# Mutations at the interface between a nanobody and a MarR family regulator

The target was a bacterial DNA-binding transcriptional regulator of the MarR family. Its site was largely helical, bordered by short strands and loops.

Target sequence: MGETTAPTPITQPTETRWLDDVEMRAWRSYVETQADLNTAIEADLRPTGLSLGDYQVLVFLSEAPDQRLRMCDLADDLQLSPSGLTRRLDGIVRRGWVERVGSDDDRRVMLAALTPEGRATLECAAPTHVDSVRRRLVDLLDEDELATLATIFDKVRTALDDA

Starting nanobody sequence: QVQLQESGGGLVQAGGSLRLSCAAAGRTSSLRSMGWFRQAPGKEREFVGTMYLSDGYTYYADSVKGRFIISRDNAKNTVYLQMNSLKPEDTAVYYCAAYPRYGLSPFDYDYWGQGTQVTVSS

Backbone model:
Amino acid sequence: MGETTAPTPITQPTETRWLDDVEMRAWRSYVETQADLNTAIEADLRPTGLSLGDYQVLVFLSEAPDQRLRMCDLADDLQLSPSGLTRRLDGIVRRGWVERVGSDDDRRVMLAALTPEGRATLECAAPTHVDSVRRRLVDLLDEDELATLATIFDKVRTALDDA
Amino acid sequence: QVQLQESGGGLVQAGGSLRLSCAAAGRTSSLRSMGWFRQAPGKEREFVGTMYLSDGYTYYADSVKGRFIISRDNAKNTVYLQMNSLKPEDTAVYYCAAYPRYGLSPFDYDYWGQGTQVTVSS
């Protein structure tokens, strides 16, 4: 005597609220567009002789107080490990665009500082990068669409900050 | 998207002290640092000091090290500049500056207050 039970069908977790069609379309549009946009912007920047990674280092420093950032903050902004940042900076430092400087206040703190040559290089490349952002995104949208886009990301940013 | 309001400027005798405040409003969560610059008449604006908002680390120009102290009140998004042992050469308009985490070009990104006058008499 024995009863054989049928195998349990594979089911989706019932506590998950899966995305509906509208929600999924919005999500896919964001993810796919973000990736494609980054690829296009990188390609547009290549004639300047800068990678996007190089440009990002230079622009972050240009917007920092006294045009310098702690190495840890720069690594965080670039989402790089310490060794990854070191590799990124080695080429940039060798080209004379950035220098490493010690902090007088704390010997364990190293800063990356933008040089005059680095600033000049950034200023020469900036029109190309701005033109790319305009062509690939900003000029495709009207004022209402731009305001809506900013509002959407402000909501998401606020929720992330509150978590 | 960030508005800065300075206060606390005024007239003080040499050797005295003064405390400046800078209140930030708006989208302050995107800021990396807040700091101070100053501009004396006929001179270029010069860096005074800054604070990284993530951990409170401070960095100062050589001319003010040991005399000026930057502090903050996180609940009010306010940064202070305590100026001690003031000298006549510290006379300037002091500007608060805030620096966002992300930029597009070197020409775009700083937020500045309106400036507050500090006058140090002999």

All structures and changes in binding were computed by a model, not measured. Numbering runs sequentially along each chain rather than following an antibody scheme, and residues belong to the nanobody unless marked as the target's.

In the starting pose, CDR3 lay across the helices carrying target Y55 to E63 and R119 to V133. CDR2 met the strand at target R68 to R70, CDR1 reached target D77 and D154, and the framework touched the loops around target P65 and D104. Each trial was built on and compared with the best design so far, called the template.

1. P106→R replaced a CDR3 proline that rested against target L122, E123 and A126 and made a backbone hydrogen bond to target R119. The variant was predicted to bind far more weakly. It had no reliable pose, perhaps because a long, charged side chain could not occupy the space of a compact ring.

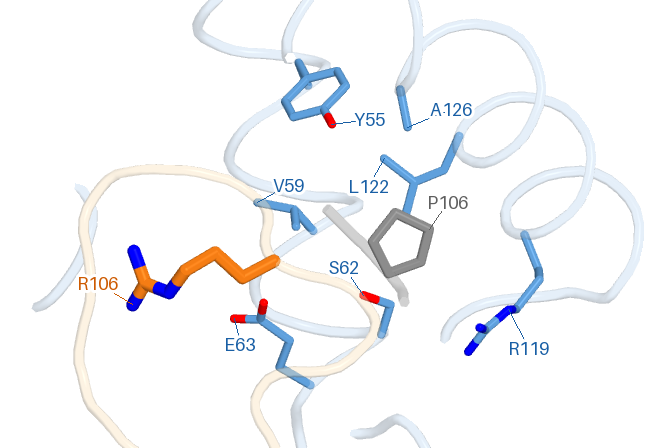
P106→R laid onto the template's pose near target R119, L122 and A126, with the old side chain gray, the new one orange and target residues blue. Only one of the repeated predictions is pictured each time, with dashes for its possible hydrogen bonds; a bond that most other predictions lack is treated as absent in the text.

2. Y57→F/S105→Y altered a CDR2 tyrosine that lay against target R70 and V109 and hydrogen-bonded to target S103, and a CDR3 serine that grazed target Y55, V59, E63, A126 and V130. The pair came out behind in the prediction, with its placement uncertain. Either the lost hydroxyl at 57 or the added bulk at 105 could have been responsible.

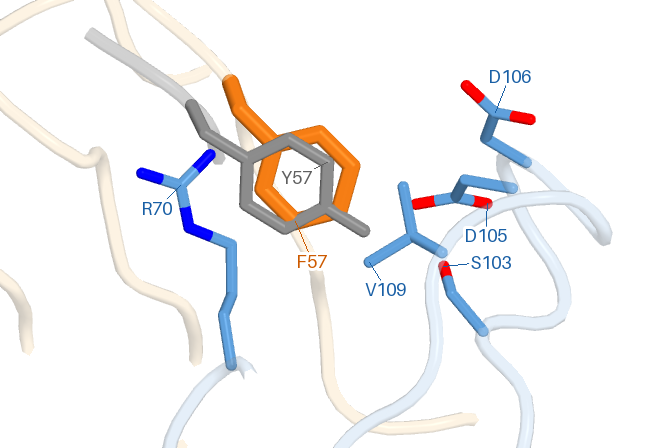
Y57→F beside target R70, S103 and V109.

3. S105→R changed only that serine, which lightly touched the target's helices. By the model, this variant was much less likely to bind. No dependable pose emerged, suggesting that the partly nonpolar space had little room for a large, charged residue.

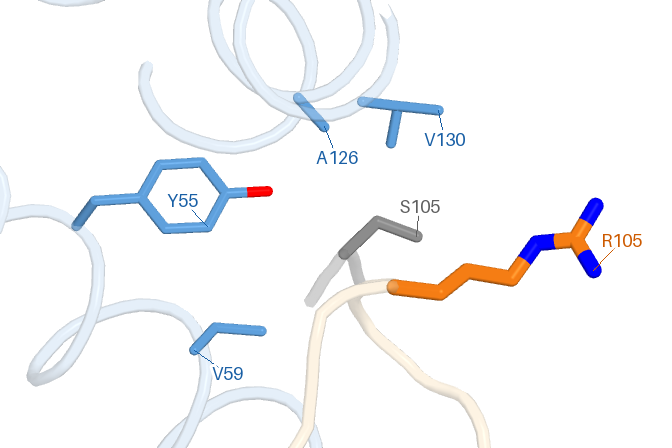
S105→R among target Y55, V59, A126 and V130.

4. Y99→H/P106→L replaced the CDR3 tyrosine covering target E63, A64 and P65, along with the proline beside target L122 and A126. Together they were expected to hurt binding severely. The model could not place the nanobody with confidence; a smaller, more polar ring at 99 or a less rigid backbone at 106 may have unsettled the loop.

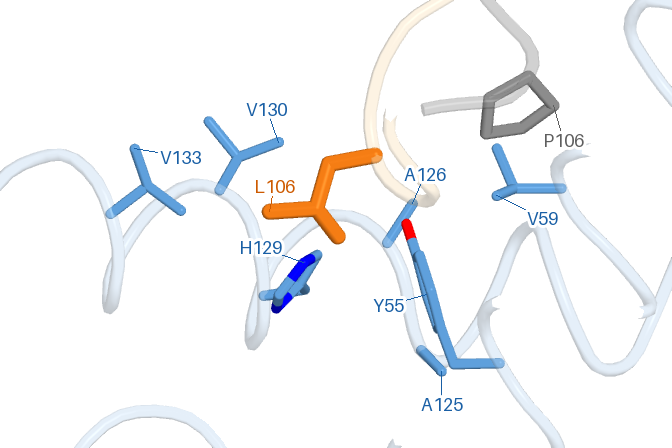
P106→L laid onto the template's pose near target Y55, A126, H129 and V130.

5. Y99→T/Y102→F removed the ring over target P65 and the hydroxyl of a CDR3 tyrosine that leaned on target F60. The variant fell far behind in the prediction and had no trustworthy pose. Losing the ring was the larger chemical change, although this trial could not separate the two.

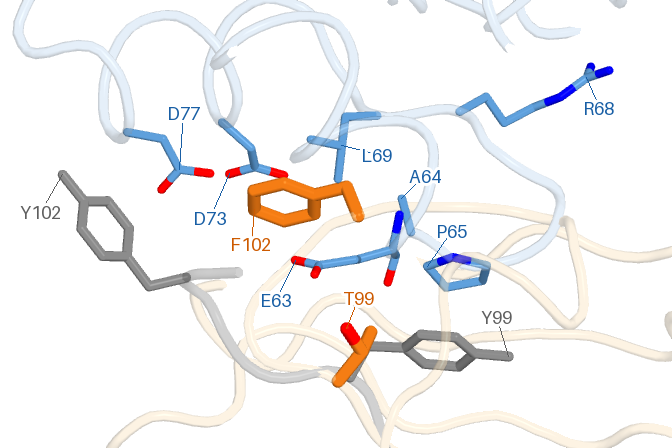
Y99→T/Y102→F laid onto the template's pose near target E63, P65, L69 and D77.

6. Y99→N changed only the tyrosine lying over target E63, A64 and P65. Predicted binding was much weaker, and the starting design remained the template. New contacts could not be assigned, but a short polar amide probably could not replace a broad ring against the target's alanine and proline.

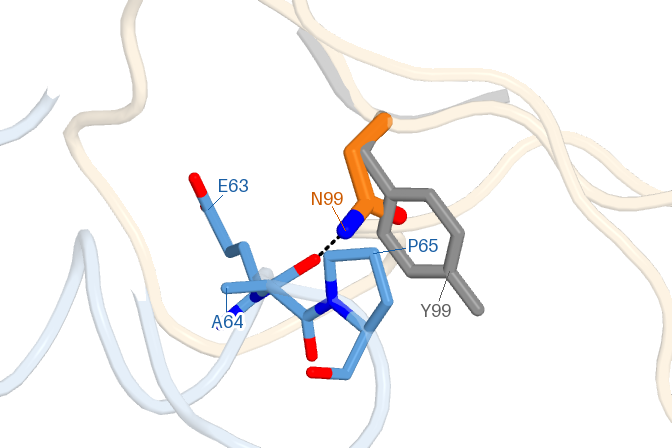
Y99→N beside target E63, A64 and P65.

7. S30→R lengthened a CDR1 residue that had no consistent contact with the target. It came out ahead in the prediction and became the template. R30 lay against target R157, bringing like charges together. Arginines can stack their flat guanidinium groups, so the added contact may have outweighed the repulsion.

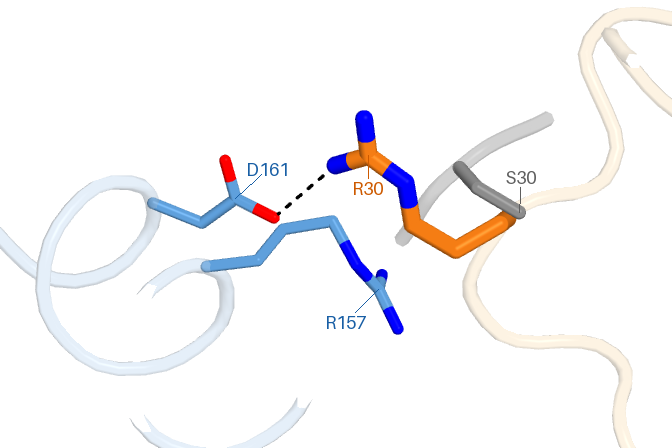
S30→R with target R157 and D161.

8. Y57→F, now alone, removed the hydroxyl from the tyrosine that touched target R70 and V109 and hydrogen-bonded to target S103. The mutation was expected to hurt and was not kept. F57 preserved the ring contacts, but the hydrogen bond disappeared, as did the contact between P106 and target E123. The hydroxyl therefore seemed useful in this template.

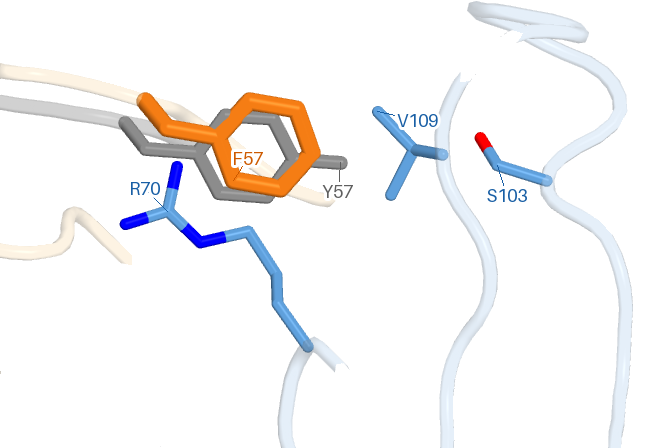
Y57→F with target R70, S103 and V109.

9. Y99→F/P100→V changed the tyrosine then resting on target A64 and P65 and the adjacent proline, which brushed target E63. The variant was predicted to bind more tightly, and both mutations joined R30 in the template. F99 stayed against target P65, while V100 made no lasting contact. Position 99 apparently needed its six-membered ring more than its hydroxyl, though the gain could have come from either mutation.

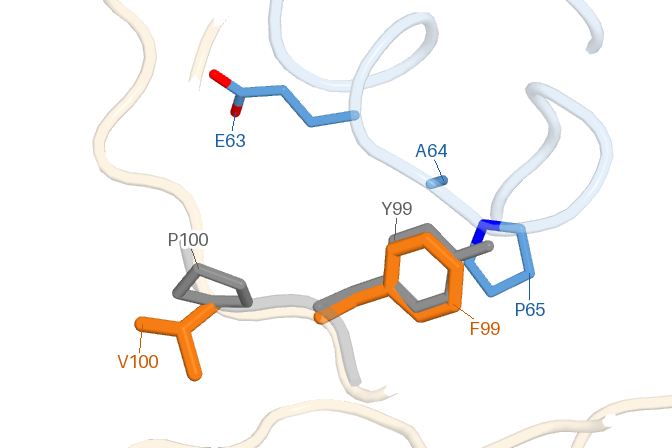
Y99→F/P100→V beside target E63, A64 and P65.

10. Y52→A/D108→R shortened a CDR2 tyrosine that touched target L69 and R70 and hydrogen-bonded to the backbone of target R68 and R70, and reversed a negative CDR3 charge near target E63. By the model, the pair was more likely to bind, and both were carried forward. A52 only skimmed target R70 and D73, and R108 had no stable partner. Elsewhere, Y59 gained contact with target L111, and R101 replaced R32 against target L69. Relief of charge repulsion or closer seating around the strand may explain the gain, but neither mutation was tested alone.

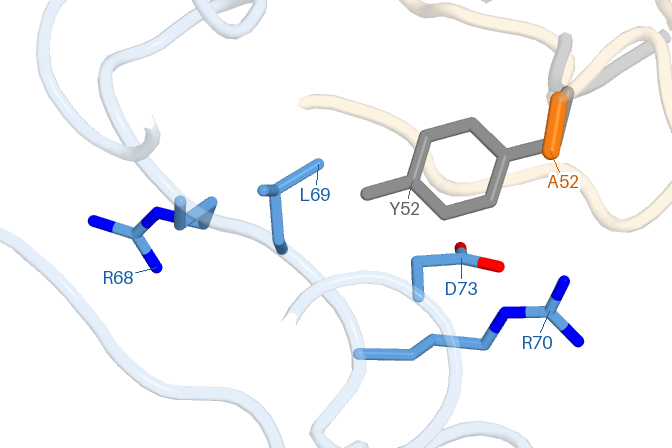
Y52→A beside target R68, L69, R70 and D73.

11. T50→V exchanged a hydroxyl for a methyl group on a CDR2 residue touching target P65. The variant was predicted to bind more weakly. V50 still touched that proline, so the contacts did not explain the loss.

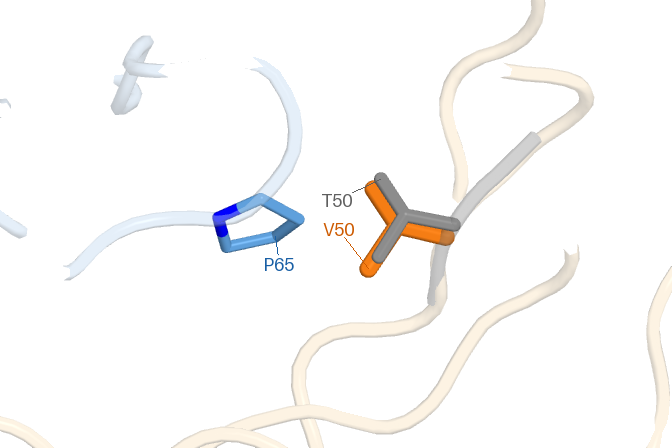
T50→V next to target P65.

12. R30→A/P106→R removed the CDR1 arginine, which now formed a salt bridge with target D154 near target R157, and the proline seated on target L122, E123 and A126. The prediction put this variant far behind. Neither new residue held a target contact; R101 lost its packing against target F60, E63 and L69, while R32 regained target L69. Given trial 1, P106→R may have been enough, leaving the cost of R30→A unknown.

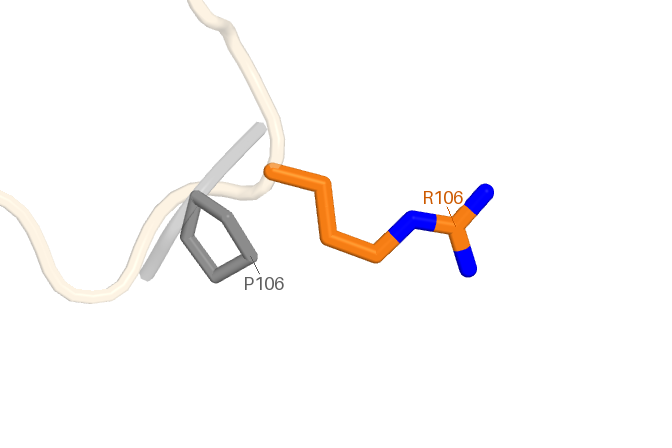
P106→R, with the template superposed on the variant's pose.

13. L31→F/Y102→F enlarged a CDR1 residue with no regular target contact and removed the hydroxyl of Y102, whose backbone now hydrogen-bonded to target E63. The model rated the pair less likely to bind. F31 found no partner, and F102 kept the bond. R101 gained a hydrogen bond to the backbone of target D77 but left target E63 and L69, suggesting an indirect effect on the loop's fit.

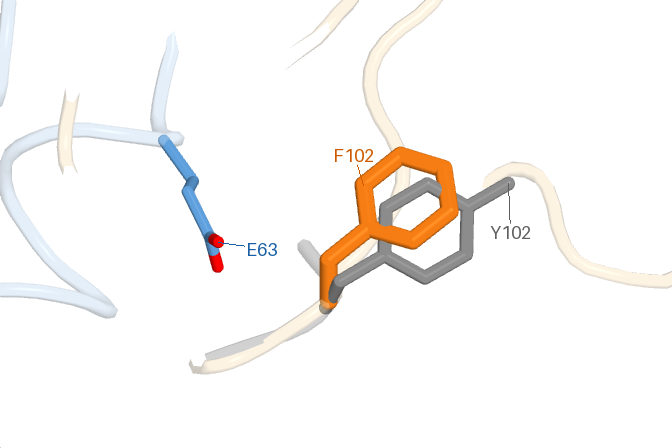
Y102→F beside target E63.

14. L104→N/P106→L replaced a CDR3 leucine that nestled against target V130 and V133, with a backbone hydrogen bond to target Y55, and the proline on target L122, E123 and A126. Much weaker binding was predicted. The pose shifted: N104 held no contact, L106 moved onto target H129 and V133, and R30 traded target D154 for D161. The pair had probably lost the nonpolar fit that positioned CDR3.

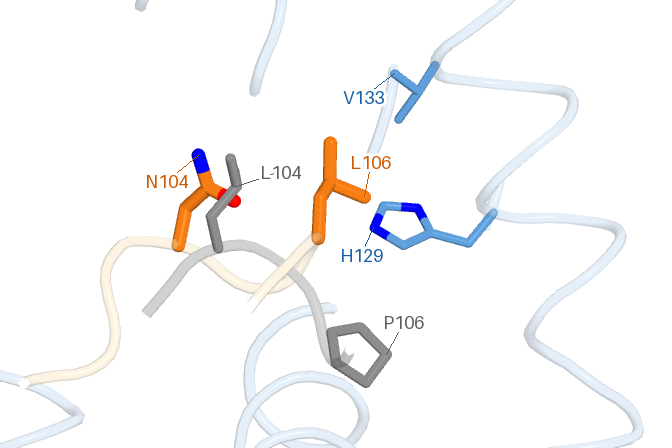
L104→N/P106→L near target H129 and V133, with the template superposed on the variant's pose.

15. Y102→R/G103→A changed adjacent CDR3 residues whose backbones hydrogen-bonded to target E63. The combination was expected to hurt greatly. In a shifted pose, those bonds were gone, R102 merely grazed target D77, and A103 had no steady partner. Glycine permits backbone angles that alanine disfavors, which may have mattered, but the arginine could also have displaced the loop.

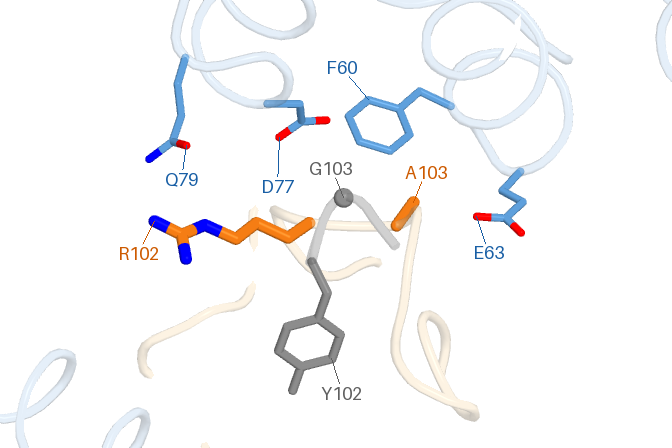
Y102→R/G103→A near target F60, E63, D77 and Q79, with the template superposed on the variant's pose.

16. T50→I/G103→Y enlarged the threonine against target P65 and the glycine bonded to target E63. Binding became far less likely, by the model, and no pose was convincing. A ring at 103 may have crowded the target helix, while trial 11 suggested that losing the threonine carried its own cost.

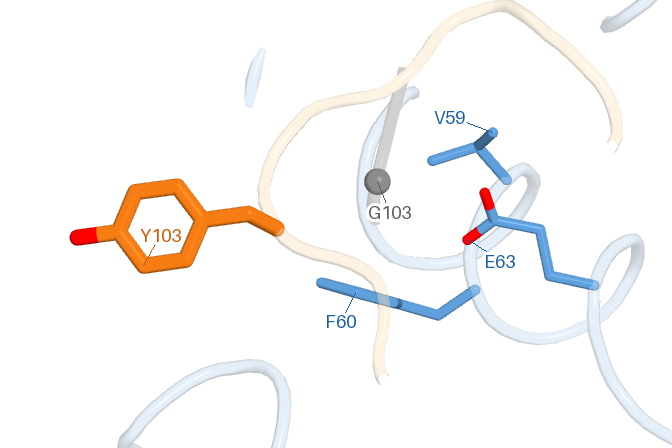
G103→Y laid onto the template's pose near target V59, F60 and E63.

17. Y57→D/R101→S replaced the ring against target R70 and V109 and a CDR3 arginine that stretched along target F60, E63 and L69 to a salt bridge with target D77. The variant came out far behind in the prediction and could not be placed reliably. Both mutations removed packing surface and made the nanobody more negative near an acidic site, so either could have contributed.

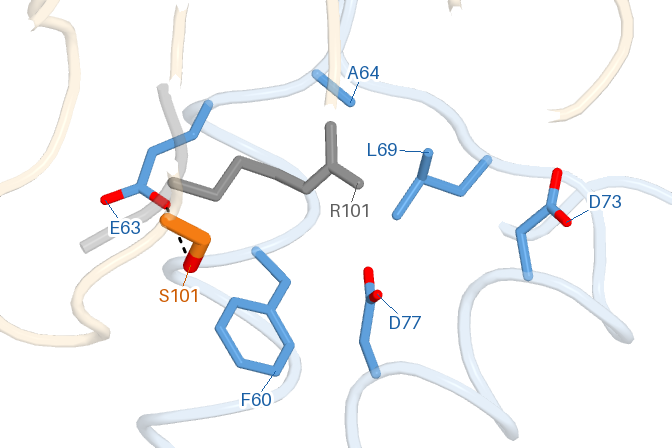
R101→S among target F60, E63, L69 and D77.

The best design was the template from trial 10, carrying S30→R/Y52→A/Y99→F/P100→V/D108→R. It was predicted to bind far more tightly than the starting nanobody, with a confidently modelled interface.

Final sequence: QVQLQESGGGLVQAGGSLRLSCAAAGRTSRLRSMGWFRQAPGKEREFVGTMALSDGYTYYADSVKGRFIISRDNAKNTVYLQMNSLKPEDTAVYYCAAFVRYGLSPFRYDYWGQGTQVTVSS

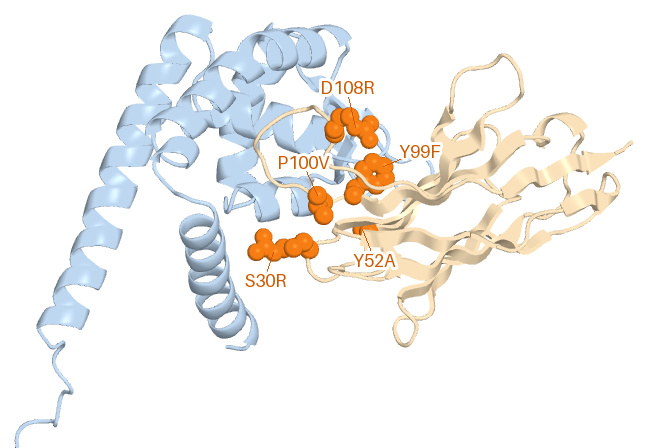
The final complex, with the target pale blue, the nanobody pale orange and side chains that differ from the start as orange spheres.

Overall, the predictions favored a CDR3 that fitted closely against the target's helices. Single mutations supported an aromatic ring at 99 over target P65, a small residue at 105, and proline at 106 against target L122 and A126. Contacts and paired mutations pointed, less directly, to a nonpolar L104 against target V130 and V133, a long, positive R101 reaching target D77, and Y102 and G103 presenting their backbones to target E63.

Around this core, the predictions favored arginine at 30 near target D154, threonine at 50 and tyrosine at 57, although the final pose lacked that tyrosine's hydrogen bond. F99 with V100, and A52 with R108, were supported only as pairs. The changes to avoid, by the model, were arginine at 105 or 106, a small polar residue at 99, and combinations that added a side chain at 103 or stripped away the contacts of 101 or 104.